User: Which surface of the target, a VOC family protein from Actinomycetota, does this 73-residue minibinder cover?

Target: MKTIWIELAALDIDRANRFYAAVFGHDPIDVARGDGRAIVIIPGDPVVSLNETTGFLPDGHGTLPYFDVDASASEAVATVIEAGGSVVESISERPGYGFFALVADTEGNHFYVHSSTR

Starting binder: GKKIEFKRELTTPREKKIKELVEQFQAATDKAEKKKLFKKIARQMAKLMLENPDPAYPVMFHDIYKAAKPDIQ

Predicted structure:
């Protein structure tokens, strides 16, 4: 089984767009808008989209993506906080598997940050 | 990079625009131009998905990205 696309909910697409641009370290991506909805497509494998659509709500109580970051775990967490997110569970080490932090984006979606360095 | 092929006929104006941009991407040889064209493809795909939320479009874009990746990294 291979994941090809993940849709993340956004309550404020511009806020979410800035958050993920900062955390993933990509250039700004223009928001597509129409019919009271909005989408941002972040190219990758899998592709991640940010979706502002009625009835599609942020979730911190179910699915947890793990995002591997190029920065250290501490740098990534600092970027999450600076971008308006929050820390749900602080950085912890799993020897041989690296460093993990559970964080929330500006919308309320939760995800793990993973890095090989603290 | 890999040749990008569509697995079904593209018939709407937005779909045809995406096909044109993909053809331009494949014909381009300059890396900066390929990156610019890829950003246009992604934006047009986002607009297409807003106009017609067909679950085939995420699959289509993922195929485009995988084929384009060597040329835009």
């Amino acid at each position: 089984m291979k994941t090809i696309w993940i849709e993340l909910a956004a309550l404020d697409i511009d806020r979410a767009n800035r958050f993920y641009a900062a955390v993933f370290g990509h250039d700004p991506i223009d928001v597509a808008r129409g019919d009271g909805r909005a989408i941002v497509i972040i190219p990758g494998d899998p592709v991640v989209s940010l979706n502002e659509t009625t009835g599609f709500l942020p979730d911190g109580h179910g699915t947890l993506p793990y995002f591997d970051v190029d920065a250290s775990a501490s740098e990534a967490v600092a970027t999450v906080i600076e971008a308006g997110g929050s820390v749900v569970e602080s950085i912890s080490e799993r020897p041989g598997y690296g460093f993990f932090a559970l964080v929330a984006d500006t919308e309320g979606n939760h995800f793990y940050v993973h890095s090989s360095t603290r | 990079g890999k040749k990008i092929e569509f697995k079904r006929e593209l018939t709407t104006p937005r779909e045809k625009k995406i096909k044109e941009l993909v053809e331009q991407f494949q014909a381009a040889t300059d890396k900066a131009e390929k990156k610019k064209l890829f950003k246009k493809i992604a934006r047009q795909m986002a607009k297409l998905m807003l106009e017609n939320p067909d679950p085939a479009y995420p699959v289509m874009f993922h195929d485009i990205y995988k084929a384009a990746k060597p040329d835009i990294q």

Reply: It covers a patch of strands carrying the target's Trp5, Ala32, Ile39, Ile41 and Val47, along with loop residues including Lys2, Ile4, Asp30 and Pro43 to Asp45. The binder meets this surface with its second and third helices. All structures and outcomes here are computed predictions, untested by experiment.

User: True or false: relative to the starting baseline, editing the binder's Ala46 to Arg would favor binding.

Reply: False; it is predicted to disfavor binding. Ala46, on helix 2, rests against the target's Ile41. The variant cannot be placed reliably, but a long, charged side chain probably suits this nonpolar spot poorly. Alanine stays.

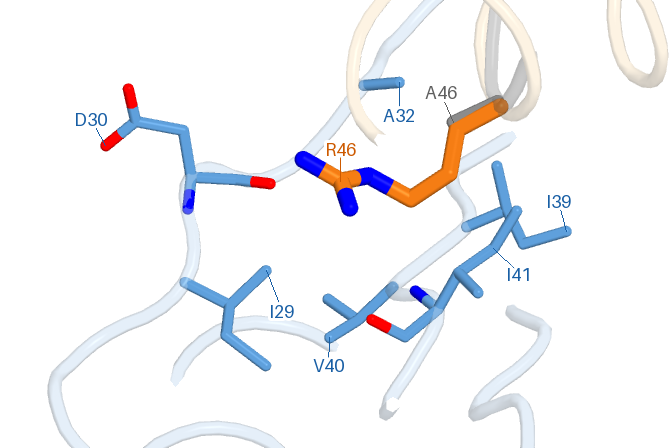
Ala46 to Arg, overlaid on the baseline pose near target Ile39 and Ile41, with the old side chain gray, the new one orange and target residues blue. Each close-up shows one of several predicted models, with close polar atoms joined by dashes; the discussion ignores those that don't recur across predictions.

User: Is His62 to Tyr bad news for binding?

Reply: No, the prediction is good news. On helix 3, histidine touches the target's Ile4 and hydrogen-bonds to Asp45. Tyrosine keeps both interactions, lies against Asp45 and adds a hydrogen bond to target Lys2, plausibly through its longer reach. This variant becomes the baseline.

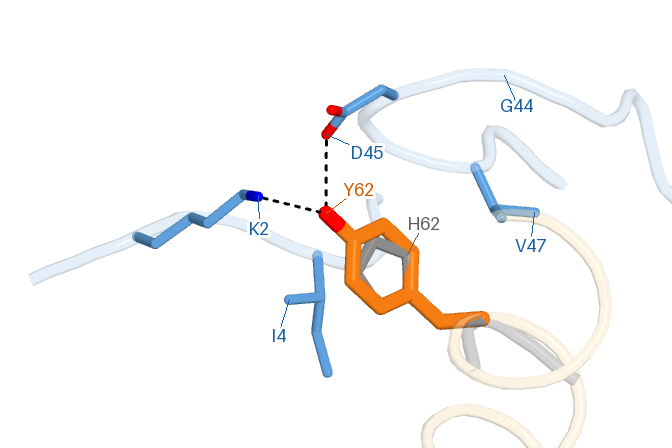
His62 to Tyr, with target Lys2, Ile4 and Asp45.

User: With Phe61 to Ile, is binding tightened or loosened?

Reply: Loosened, going by the prediction. Phe61, on helix 3, nestles among the target's Trp5, Ile41, Pro43 and Val47. No dependable pose emerges for isoleucine, which may be too short to span them. The edit is dropped.

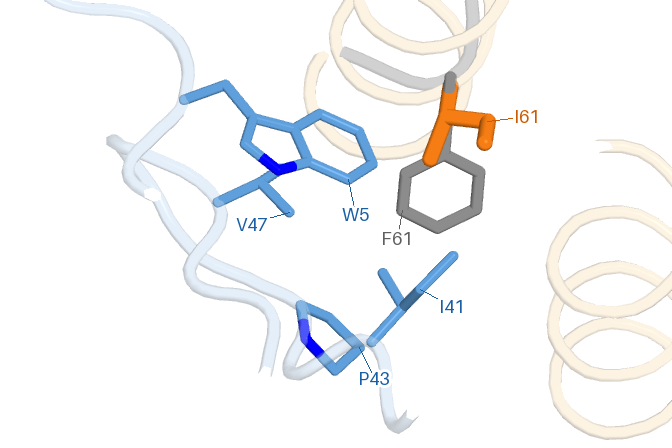
Phe61 to Ile, with target Trp5, Ile41, Pro43 and Val47.

User: What's the verdict on Phe61 to Met?

Reply: Unfavorable, with weaker predicted binding. The variant's placement is uncertain, though a flexible chain may fill that hydrophobic patch less well than a flat ring. Phenylalanine stays.

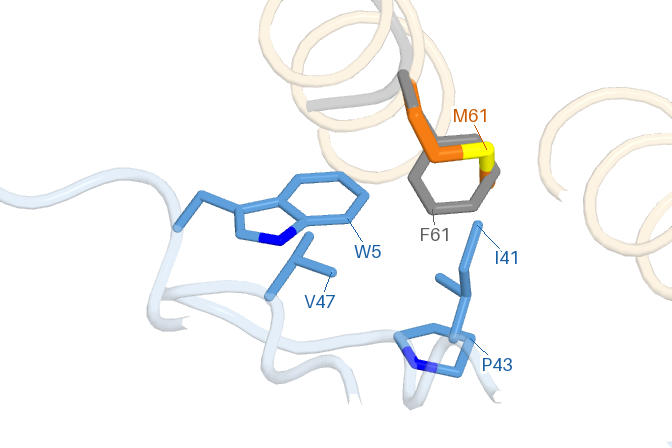
Phe61 to Met, with target Trp5, Ile41, Pro43 and Val47.

User: True or false: Leu50 to Phe would favor binding.

Reply: False; predicted binding is far worse, so the baseline holds. Leu50, on helix 2, fits against the target's Ala32, Arg33, Arg37, Ala38 and Ile39, with a backbone hydrogen bond to Arg37. Phenylalanine yields no trustworthy pose, perhaps because its ring is too bulky here.

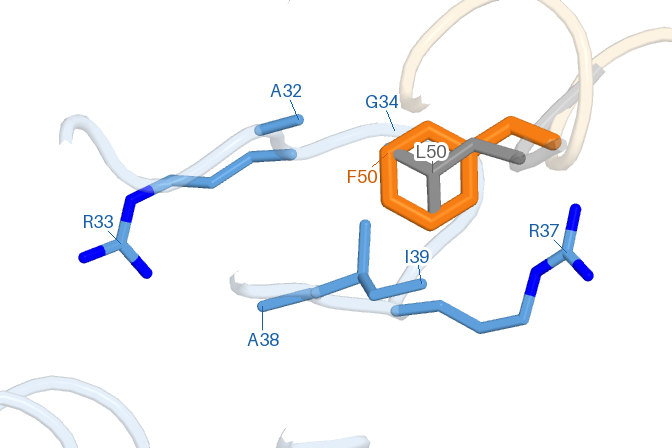
Leu50 to Phe, with target Ala32, Arg33, Arg37 and Ile39.

User: Is Phe61 to Val bad news?

Reply: Yes, binding is expected to weaken, and the edit is discarded. The variant's contacts are unresolved, but valine presumably cannot reach from the target's Trp5 across to Pro43 as the ring does.

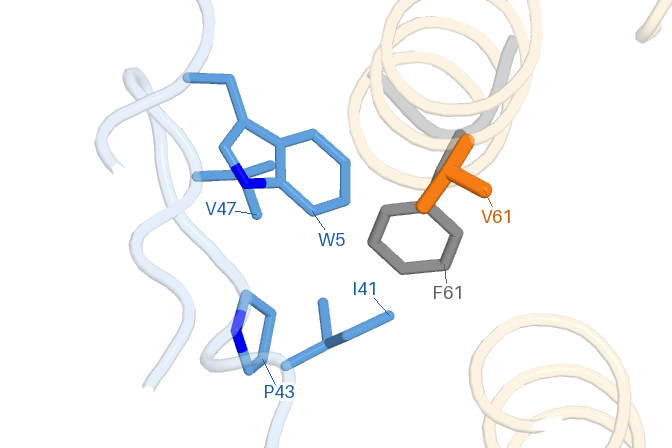
Phe61 to Val, with target Trp5, Ile41, Pro43 and Val47.

User: Does Leu50 to Tyr tighten or loosen binding?

Reply: It loosens it greatly in the prediction. Leucine's fit against the target strands gives way to an uncertain pose, as with phenylalanine, suggesting that aromatic rings are the wrong shape. Leucine stays.

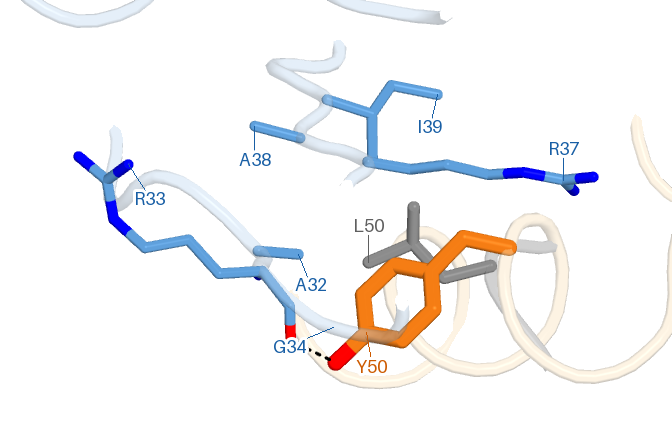
Leu50 to Tyr, with target Ala32, Arg33, Arg37 and Ile39.

User: What's the verdict on Pro58 to Lys?

Reply: Favorable: predicted binding improves greatly. Proline, on helix 3, touches the target's Trp5. Lysine keeps that contact and reaches Glu7 to form a salt bridge, so it likely suits both the ring and the neighboring acid. Meanwhile, binder Met49 gains contact with target Ile41 as binder Met45 loses it. The baseline now carries Lys58 and Tyr62.

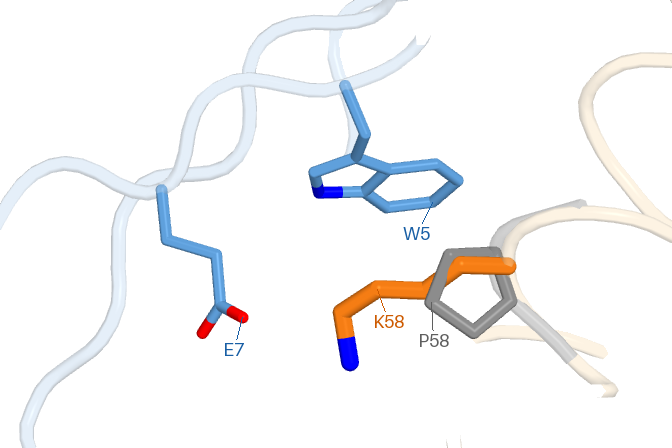
Pro58 to Lys, with target Trp5 and Glu7.

User: True or false: Lys66 to Phe would favor binding over this baseline.

Reply: False; it is predicted to disfavor binding strongly. Lys66, on helix 3, lies near the target's like-charged Lys2, but in this baseline also forms a salt bridge with Asp45. Phenylalanine leans on target Gly44 and Asp45, while binder Tyr62 loses its packing against Asp45. Replacing the acid's charged partner with a nonpolar ring probably costs more than removing the repulsion saves. Lysine stays.

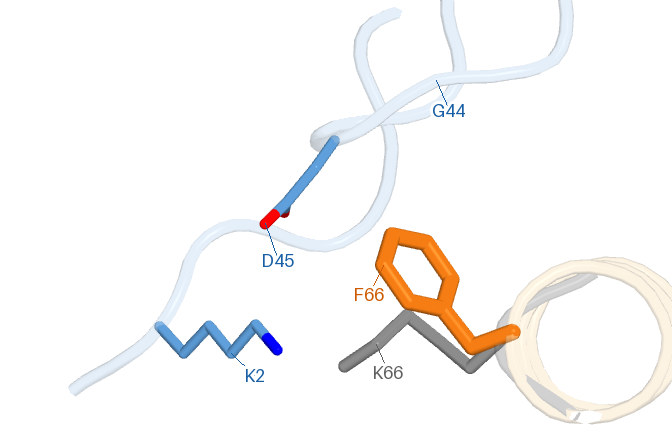
Lys66 to Phe, with target Lys2, Gly44 and Asp45.

User: Is Phe61 to Gly bad news?

Reply: Yes, very bad news for predicted binding. In this baseline the ring contacts the target's Trp5, Ile41 and Val47, whereas glycine only grazes Trp5. That likely leaves the patch uncovered, and glycine may also destabilize the helix. The baseline stands.

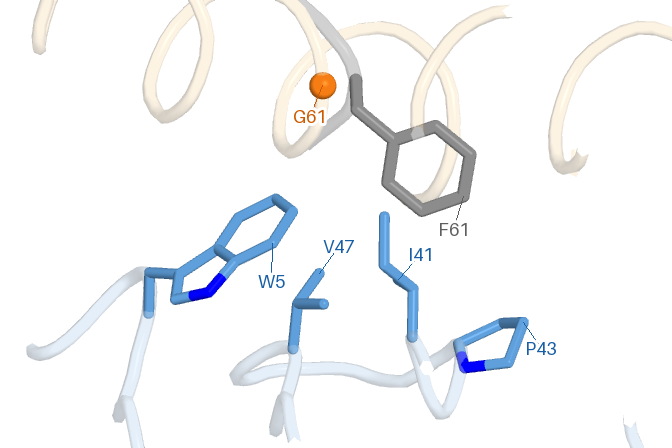
Phe61 to Gly, with target Trp5, Ile41 and Val47.

User: With Leu50 to Tyr, now alongside Lys58, is binding tightened or loosened?

Reply: Much loosened, as modelled, so leucine remains. Tyrosine keeps the backbone hydrogen bond to target Arg37, adds one to Arg33's backbone and touches Gly34, but gives up packing against Arg37 and Ala38. The extra bond apparently cannot make up for leucine's fit.

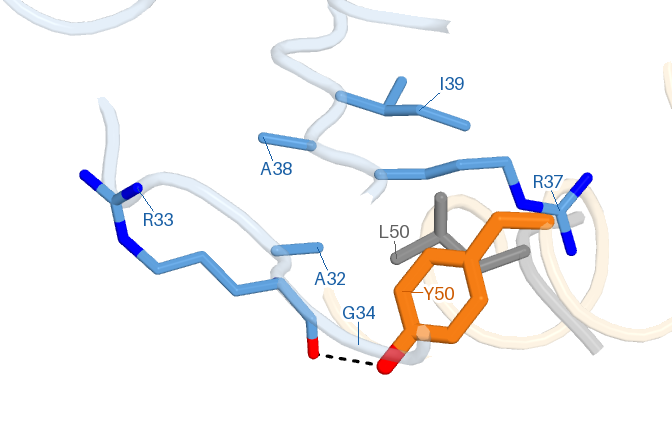
Leu50 to Tyr, with target Arg33, Gly34, Arg37 and Ala38.

User: What's the verdict on Phe61 to Ile in this baseline?

Reply: Unfavorable, with far weaker predicted binding. Isoleucine retains the target's Trp5 but loses Ile41 and Val47. Although binder Tyr62 picks up Val47, the binder's Phe38, Met49 and Tyr65 lose contact with target Pro43, Trp5 and Gly44, respectively. The ring seems to help seat the wider interface, and it stays.

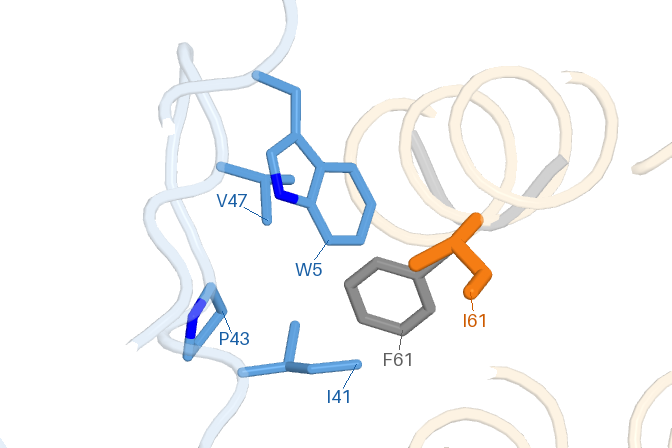
Phe61 to Ile, with target Trp5, Ile41, Pro43 and Val47.

User: True or false: Arg43 to Tyr would favor binding.

Reply: True, according to the prediction. Arg43, on helix 2, forms a salt bridge with target Asp30 in the starting design, but now merely brushes Asp30, Val31 and Ala32. Tyrosine lies against Asp30 and Ala32. Binder Lys39 also gains a salt bridge to target Asp27, and binder Ala46 and Lys47 meet target Ile39 and Ala32, respectively, suggesting a better-seated helix. Tyr43 joins the baseline.

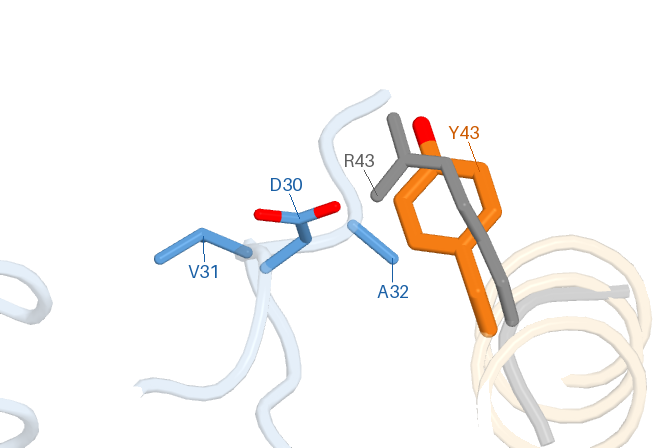
Arg43 to Tyr, with target Asp30, Val31 and Ala32.

User: Is Tyr65 to Trp bad news?

Reply: No, neither good nor bad: predicted binding is about the same. Either ring, on helix 3, covers the target's Pro43 and Gly44. Tryptophan adds a hydrogen bond to Gly44's backbone, and the contacts do not explain why that brings no gain. Tyrosine stays.

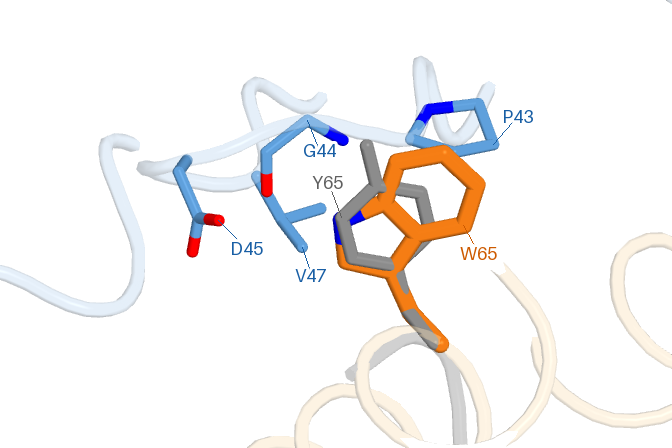
Tyr65 to Trp, with target Pro43 and Gly44.

User: Does Ala46 to Phe tighten or loosen binding?

Reply: It is predicted to loosen it sharply. Phenylalanine keeps alanine's contacts with target Ile39 and Ile41 and adds Ile29 and Ala32, but the salt bridge from binder Lys39 to target Asp27 disappears. As with arginine, bulk may keep the helix from settling. Alanine remains.

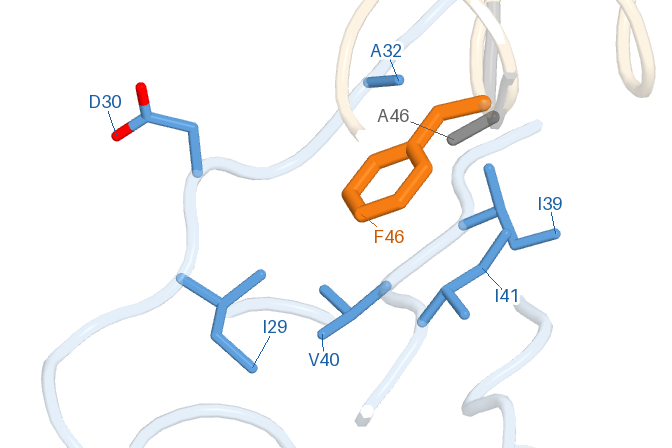
Ala46 to Phe, with target Ile29, Ala32, Ile39 and Ile41.

User: What's the verdict on Tyr62 to Arg?

Reply: Unfavorable, with weaker binding expected. Arginine touches only the target's Ile4, losing tyrosine's packing and hydrogen bonds with Lys2 and Asp45. Its positive charge may also sit poorly near Lys2. The baseline is unchanged.

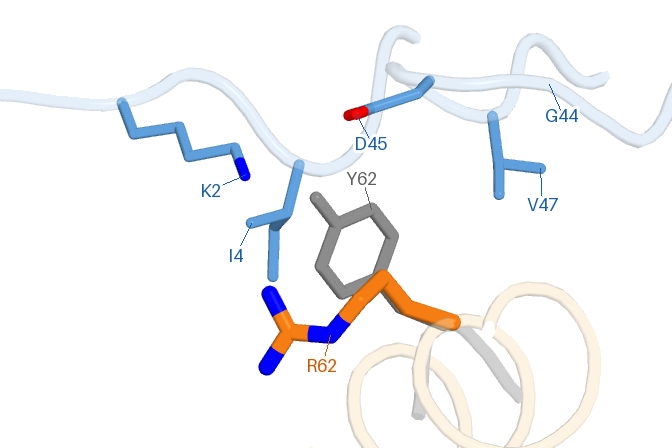
Tyr62 to Arg, with target Lys2, Ile4 and Asp45.

User: Which design comes out best overall?

Reply: The one combining His62 to Tyr, Pro58 to Lys and Arg43 to Tyr. It is predicted to bind far better than the start, with a confidently modelled interface.

Final binder: GKKIEFKRELTTPREKKIKELVEQFQAATDKAEKKKLFKKIAYQMAKLMLENPDPAYKVMFYDIYKAAKPDIQ

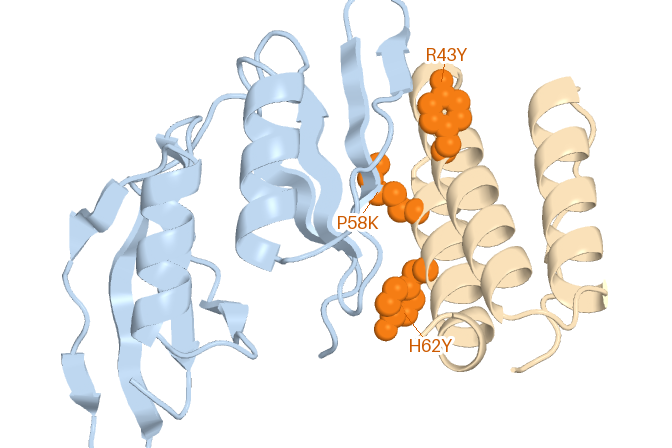
The final complex, with the target pale blue, the binder pale orange and the edited side chains Tyr43, Lys58 and Tyr62 as orange spheres.

User: What does this target want from a binder?

Reply: The predictions favor a closely fitted hydrophobic center: binder Phe61 against target Trp5, Ile41, Pro43 and Val47, binder Leu50 against the strands around target Ala32 and Ile39, and a small Ala46 on the binder between them. Around that center, they favor binder Lys58 pairing with target Glu7, binder Tyr62 hydrogen-bonding to target Lys2 and Asp45, and binder Tyr43 covering target Asp30 and Ala32. Binder position 65 accepts tyrosine or tryptophan.

On the binder, they argue against bulky side chains at 46, aromatic rings at 50, giving up the ring at 61, arginine at 62 and trading Lys66 for phenylalanine.